Client: The target is a bacterial type II toxin-antitoxin system RelE/ParE family toxin.

Target sequence: MMHPSSKSPLTRLVYDGRVLRIEFYVAPNGTAPAEDWLEQLSVAAQQKFAALFVRMGDTGKIWNERKFKHLTGTDQLFEFKVEADRILCFFFVGRRLILMHGFRKAVDKTPQREIDRAEAYKKDFEGRARYEN

Starting minibinder: NREKILKQLASAQKTMEELVPQIKKAFEKLKKNGGTNKEDIKEFNDLVEDFDEVAGLYEHYYKQLQ

The predicted pose of the binder on its target:
Amino acid sequence: MMHPSSKSPLTRLVYDGRVLRIEFYVAPNGTAPAEDWLEQLSVAAQQKFAALFVRMGDTGKIWNERKFKHLTGTDQLFEFKVEADRILCFFFVGRRLILMHGFRKAVDKTPQREIDRAEAYKKDFEGRARYEN
Amino acid sequence: NREKILKQLASAQKTMEELVPQIKKAFEKLKKNGGTNKEDIKEFNDLVEDFDEVAGLYEHYYKQLQ
């Protein structure tokens, strides 16, 4: 059965915090790139990211730029940081933080392809969110 | 989903246990270098912060069993 609502899970819940709701972006094909990548990390890295998501959900802020920061040169992209690993995200209306995808940073600069990828996911999410189910 | 929560508690606990020797090592390095080296202070503080954050995660999982 093909209903418009049956093809539009936009996200998967990570943590519904006191201040922010943290969610994995889900692509139209049903994959969640940030979730899939996170599951490939060591247990310790997974737990450190999960702890940051809980802290962000409950406080709305992480002051330590070695753990969370705005991505310079972009409009609305932010990154969570654990060691060399990064998860790109953006804030959305309704106190929501959308986790788009992760990658391992091999150099000091975030590669442009990771920025472009995150922008594409953000545009897809925003386009589908406008239809209001 | 009690089994999933118990697995997460165990993972958080293991992560905290692995952080303890790292914190101790960072503290001893900080002391050895006089206690004022900015990079040593940041390393120590970051590890303590990691521990505190994972302890909060542990508490989060624990509350789900109540």

All structures and binding effects here are computed predictions, with no experimental test behind them. What does E53K, in the binder's second helix, do?

Consultant: Predicted affinity is far lower. Binder E53 lies against target R55 and forms salt bridges with R55 and K67. The variant has no reliable pose, but putting a positive charge beside two others probably turns attraction into repulsion. E53 stays.

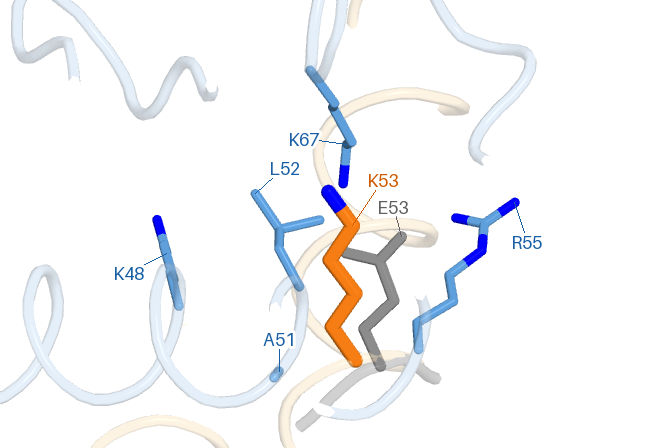
E53K overlaid on the earlier pose near target R55 and K67, with the old side chain gray, the new one orange and target residues blue. Each close-up shows one of several predicted models, with close polar atoms joined by dashes; some don't hold up in repeat predictions, and the text doesn't count them.

Client: What about S11D, in the first helix?

Consultant: It is favored by the calculation. Aspartate rests against target V43 as well as Q47, whereas serine meets only Q47. That wider contact may explain the gain, although binder E49 loses its salt bridge to target K67. This becomes the best design so far.

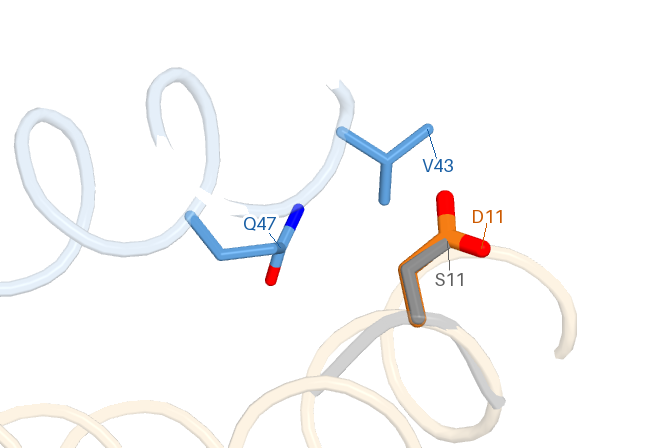
S11D beside target V43 and Q47.

Client: Building on that, how does E49Q+Y61K fare in the second helix?

Consultant: The calculation strongly disfavors it. Glutamine keeps binder E49's hydrogen bond to target N64 and contact with K67 but, being neutral, loses the salt bridge to R55. Y61K removes faint contacts with target Q47 and A50. Binder Q8 also loses its hydrogen bond to target Q47, and binder K42 approaches the similarly charged target R66. Neither substitution can be blamed alone, and neither is kept.

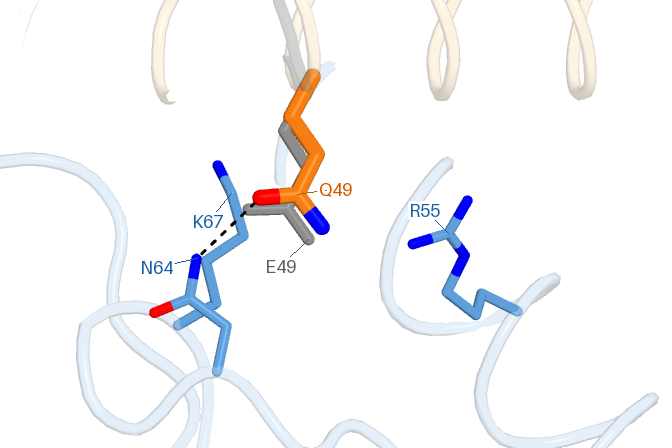
E49Q with target R55, N64 and K67.

Client: And E49K+D50Q?

Consultant: Predicted affinity falls sharply, and no dependable complex emerges. Binder E49 normally pairs with target R55, and binder D50 with target K48 and K67. Reversing one charge and neutralizing its neighbor likely spoils the match to this basic patch.

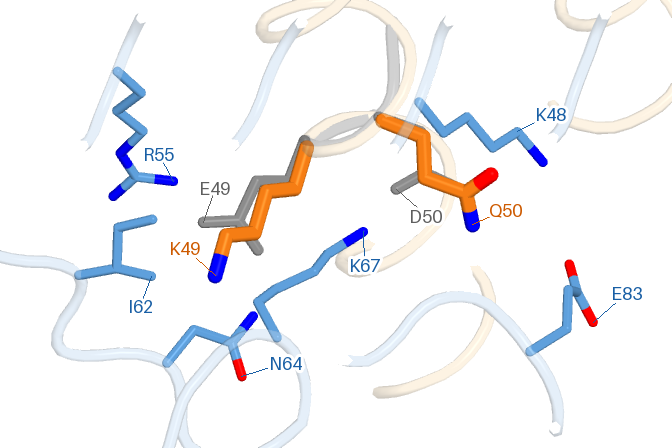
E49K+D50Q overlaid on the earlier pose near target K48, R55 and K67.

Client: What happens with E49S alone?

Consultant: Predicted affinity is lower. Serine only grazes target K67, without the salt bridge to R55 or the hydrogen bond to N64, and binder E53 no longer nestles against target R55. Glutamate's reach and charge both seem useful, and it stays.

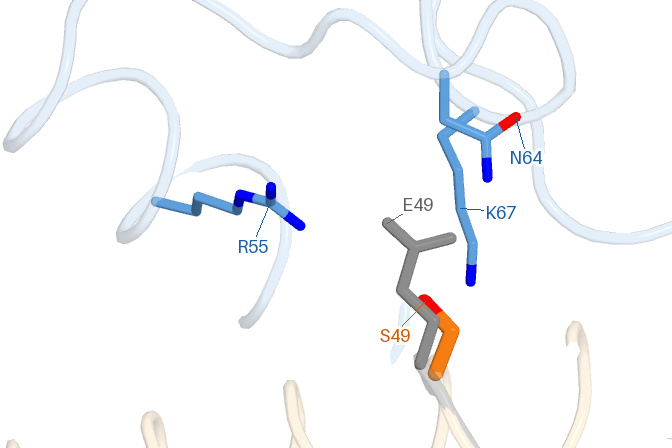
E49S with target R55, N64 and K67.

Client: And D50H alone?

Consultant: It is heavily disfavored by the calculation. The pose is uncertain, but a bulkier, mostly neutral histidine is unlikely to replace aspartate's salt bridges to target K48 and K67.

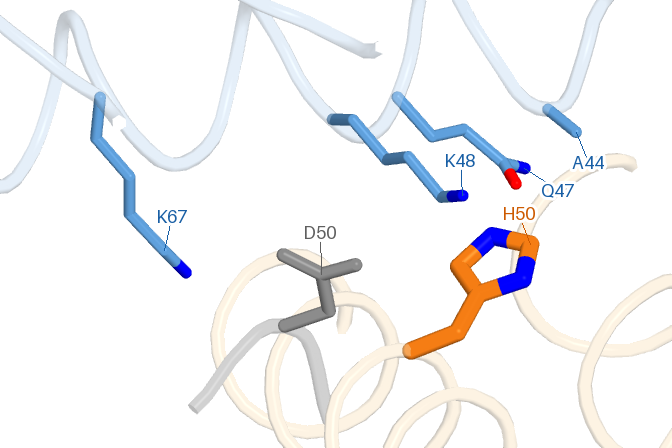
D50H near target K48 and K67.

Client: How does D11V+V54L, with one substitution in each helix, compare?

Consultant: Its predicted affinity is lower than that of the best design so far. Binder V11 still meets target V43 and Q47, and binder L54 settles against Q47, which V54 only brushes. Binder K42 comes close to target R66, a possible source of repulsion, but the contacts at the substituted positions don't explain the loss. The pair is dropped.

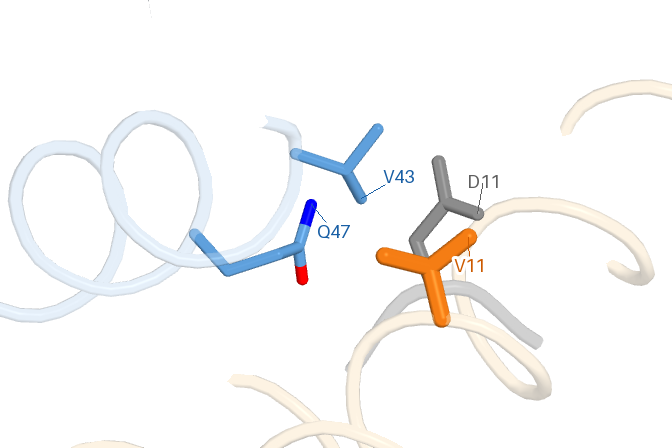
D11V beside target V43 and Q47.

Client: What about L19R+K42R, again one in each helix?

Consultant: Predicted affinity is much lower. Binder L19 skims target K48, while R19 finds no lasting partner. Binder R42 presses against target R66, bringing positive charges together. Binder E49 regains its bridge to target K67, but binder Q8, T15 and D50 lose their links to target Q47, A44 and K48, respectively. Extra positive character may suit this surface poorly.

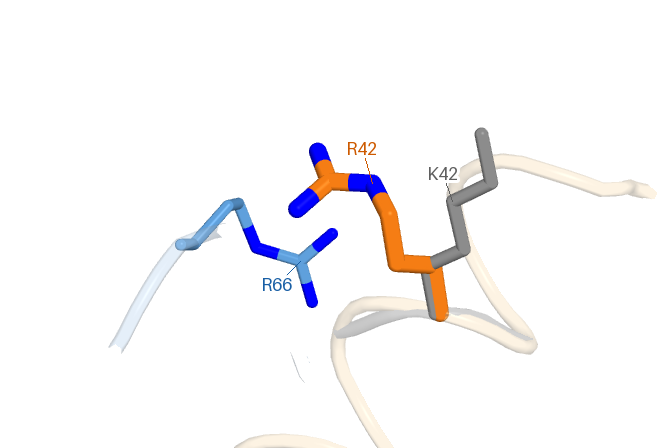
K42R near target R66, with the old binder overlaid on the new pose.

Client: And E49A+L57K, both in the second helix?

Consultant: The calculation disfavors it by a wide margin and cannot place the binder reliably. Alanine cannot make binder E49's polar bonds, and lysine puts a charge where binder L57 covers target Q47, A50 and A51. Either could be costly.

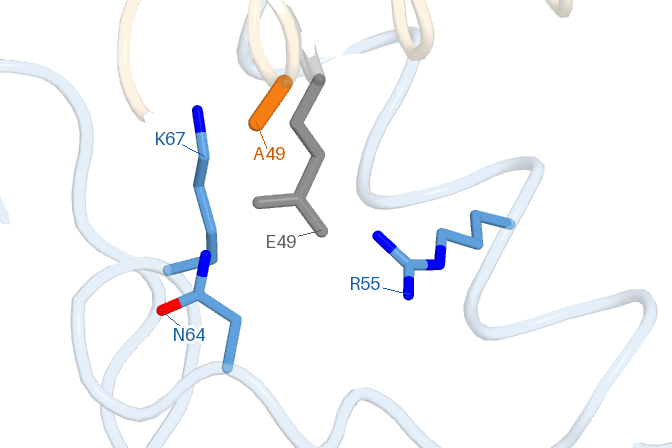
E49A overlaid on the earlier pose near target R55, N64 and K67.

Client: What does T15V+K42N do?

Consultant: Predicted affinity is higher. In the first helix, valine keeps threonine's contacts with target A44 and Q47 while exchanging a hydroxyl for a methyl. Neutral binder N42 sits against target R66, which lysine hardly reaches. A more nonpolar contact or less repulsion could be responsible. Both substitutions join S11D in the best design so far.

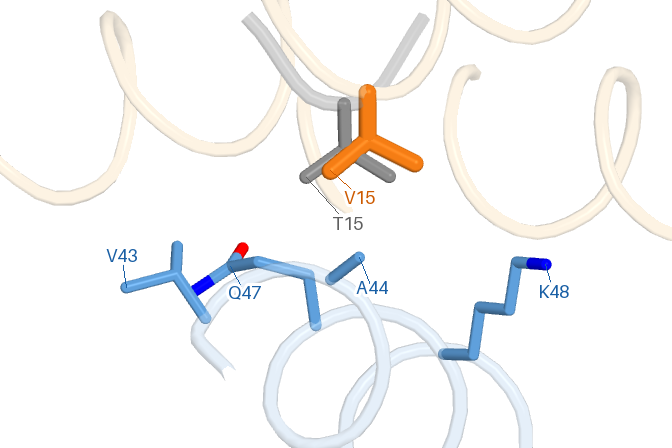
T15V beside target A44 and Q47.

Client: From there, E49K+L57F?

Consultant: It is strongly disfavored by the calculation, with no trustworthy pose. Lysine would face target R55 where glutamate forms a salt bridge. Phenylalanine might crowd target A50 and A51, but the accompanying charge reversal hides its own effect.

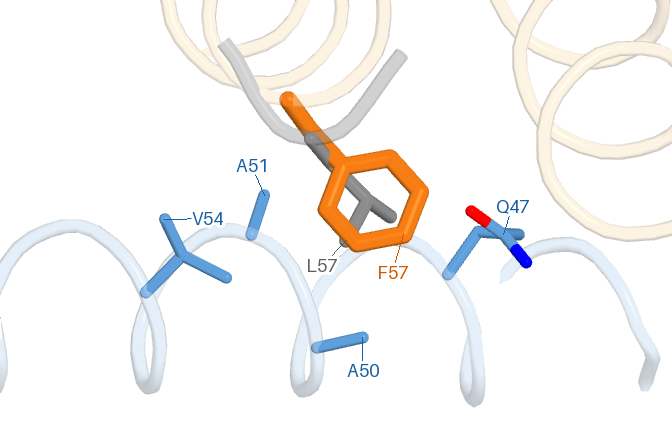
L57F near target Q47, A50 and A51.

Client: What about A12S, in the first helix?

Consultant: Predicted affinity is essentially unchanged. Both side chains merely brush target Q47, so the hydroxyl appears to add little. Alanine stays.

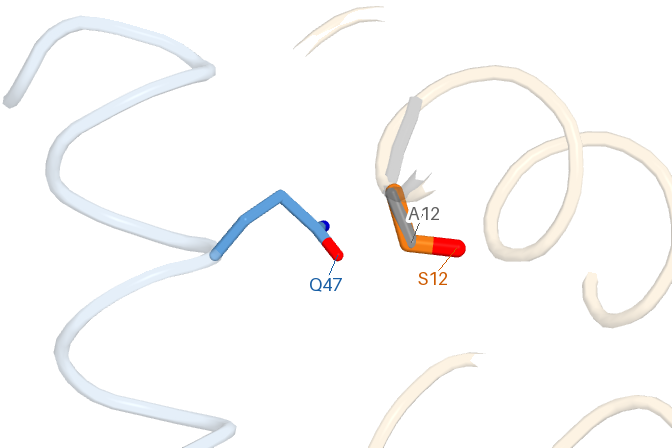
A12S beside target Q47.

Client: And D11E+E53H?

Consultant: Predicted affinity drops steeply, and the binder's placement is unresolved. D11E preserves the charge but lengthens the side chain by target V43 and Q47. E53H removes the acid bridging target R55 and K67, which seems the likelier cause, though this design doesn't isolate it.

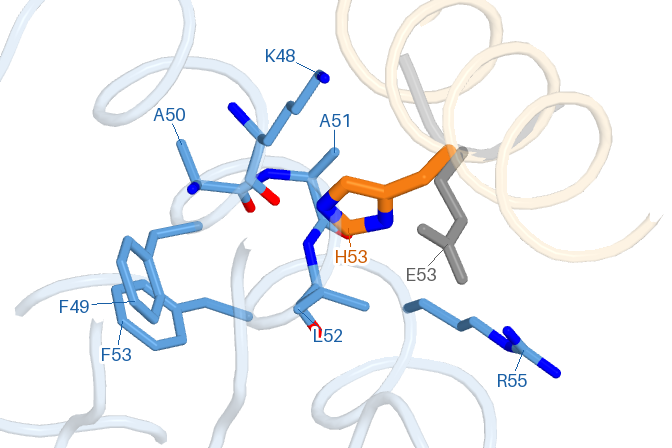
E53H overlaid on the earlier pose near target A51, L52 and R55.

Client: How about D50S+E53N?

Consultant: The calculation disfavors it heavily. Binder S50 offers a hydrogen bond to target K67 in place of salt bridges to K48 and K67. Binder N53 makes only glancing contact with target A51, L52, R55 and K67, and binder E49 loses its bridge to R55. Polarity without charge appears insufficient, and both acids stay.

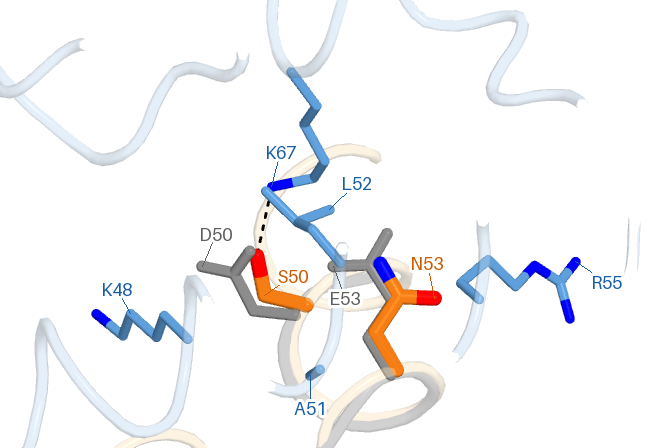
D50S+E53N with target K48, R55 and K67.

Client: What does V54L+G56V do in the second helix?

Consultant: It is favored by the calculation and becomes the best design so far. The longer binder L54 fits against target Q47 and A51, and binder V56 lightly touches target V54, where glycine has no stable contact. Binder Y61 gains a hydrogen bond to target Q47, while binder H60 loses contact with target V54. Fuller packing may help, but V54L is disfavored alongside D11V, so leucine alone cannot take the credit.

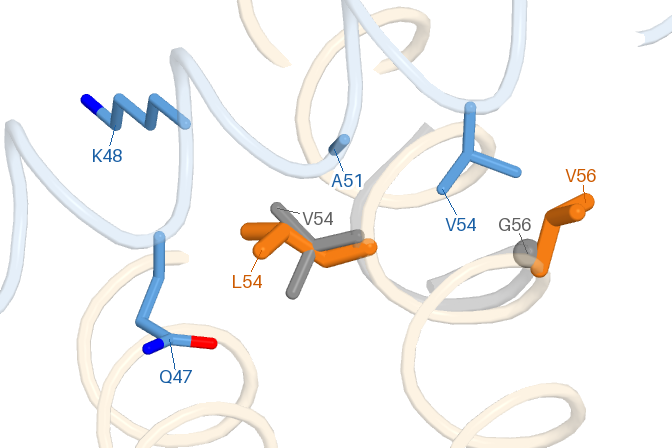
V54L+G56V with target Q47, A51 and V54.

Client: And A12S+V15W?

Consultant: Predicted affinity is far lower. Binder S12 gains a backbone hydrogen bond with target Q47, and binder W15 reaches target V43 as well as A44 and Q47. However, binder D50 loses its bridge to target K48, binder L54 its contact with target A51, and binder Y61 its bond to target Q47. Since A12S alone changes little in an earlier design, the bulky tryptophan probably disturbs the fit. Neither is kept.

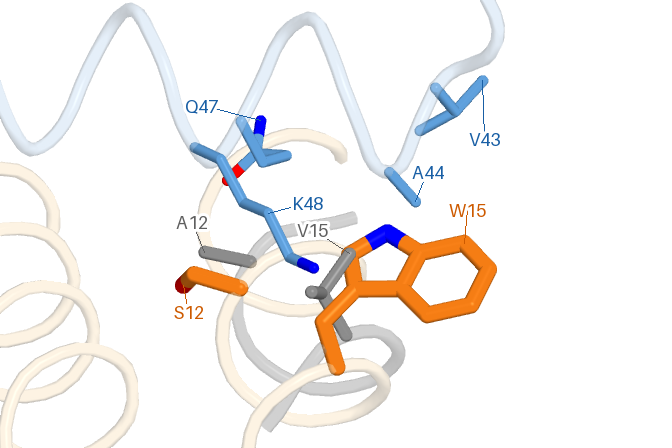
A12S+V15W near target V43, A44, Q47 and K48.

Client: Which design is best overall?

Consultant: The one carrying S11D+T15V+K42N+V54L+G56V. Its predicted affinity is far higher than the starting design's, and its interface is modeled with confidence.

Final sequence: NREKILKQLADAQKVMEELVPQIKKAFEKLKKNGGTNKEDINEFNDLVEDFDELAVLYEHYYKQLQ

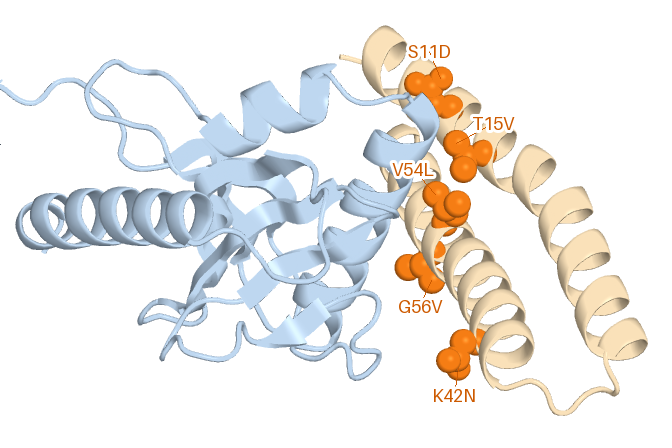
The final complex, with the target pale blue, the binder pale orange and side chains that differ from the start as orange spheres.

Client: So what does this target want from a binder?

Consultant: The predictions favor an acidic face on the second helix: binder D46 opposite target R66, binder E49 and E53 opposite target R55 and K67, and binder D50 opposite target K48 and K67. Binder D46 and E49 also hydrogen-bond to target N64.

Beside these charges, they favor moderately sized nonpolar side chains, with binder V15, L54 and L57 covering the target helix around A44, Q47, A50 and A51. Binder D11 lies against target V43 and Q47, binder Q8 and Y61 hydrogen-bond to target Q47, and binder H60 rests on target Y15. The favored design also has a neutral residue at binder position 42, next to target R66.

The predictions argue against neutralizing or reversing the acids at binder positions 49, 50 and 53. More tentatively, since the evidence comes from paired substitutions, they discourage positive charge at 42 or 57 and a large aromatic at 15.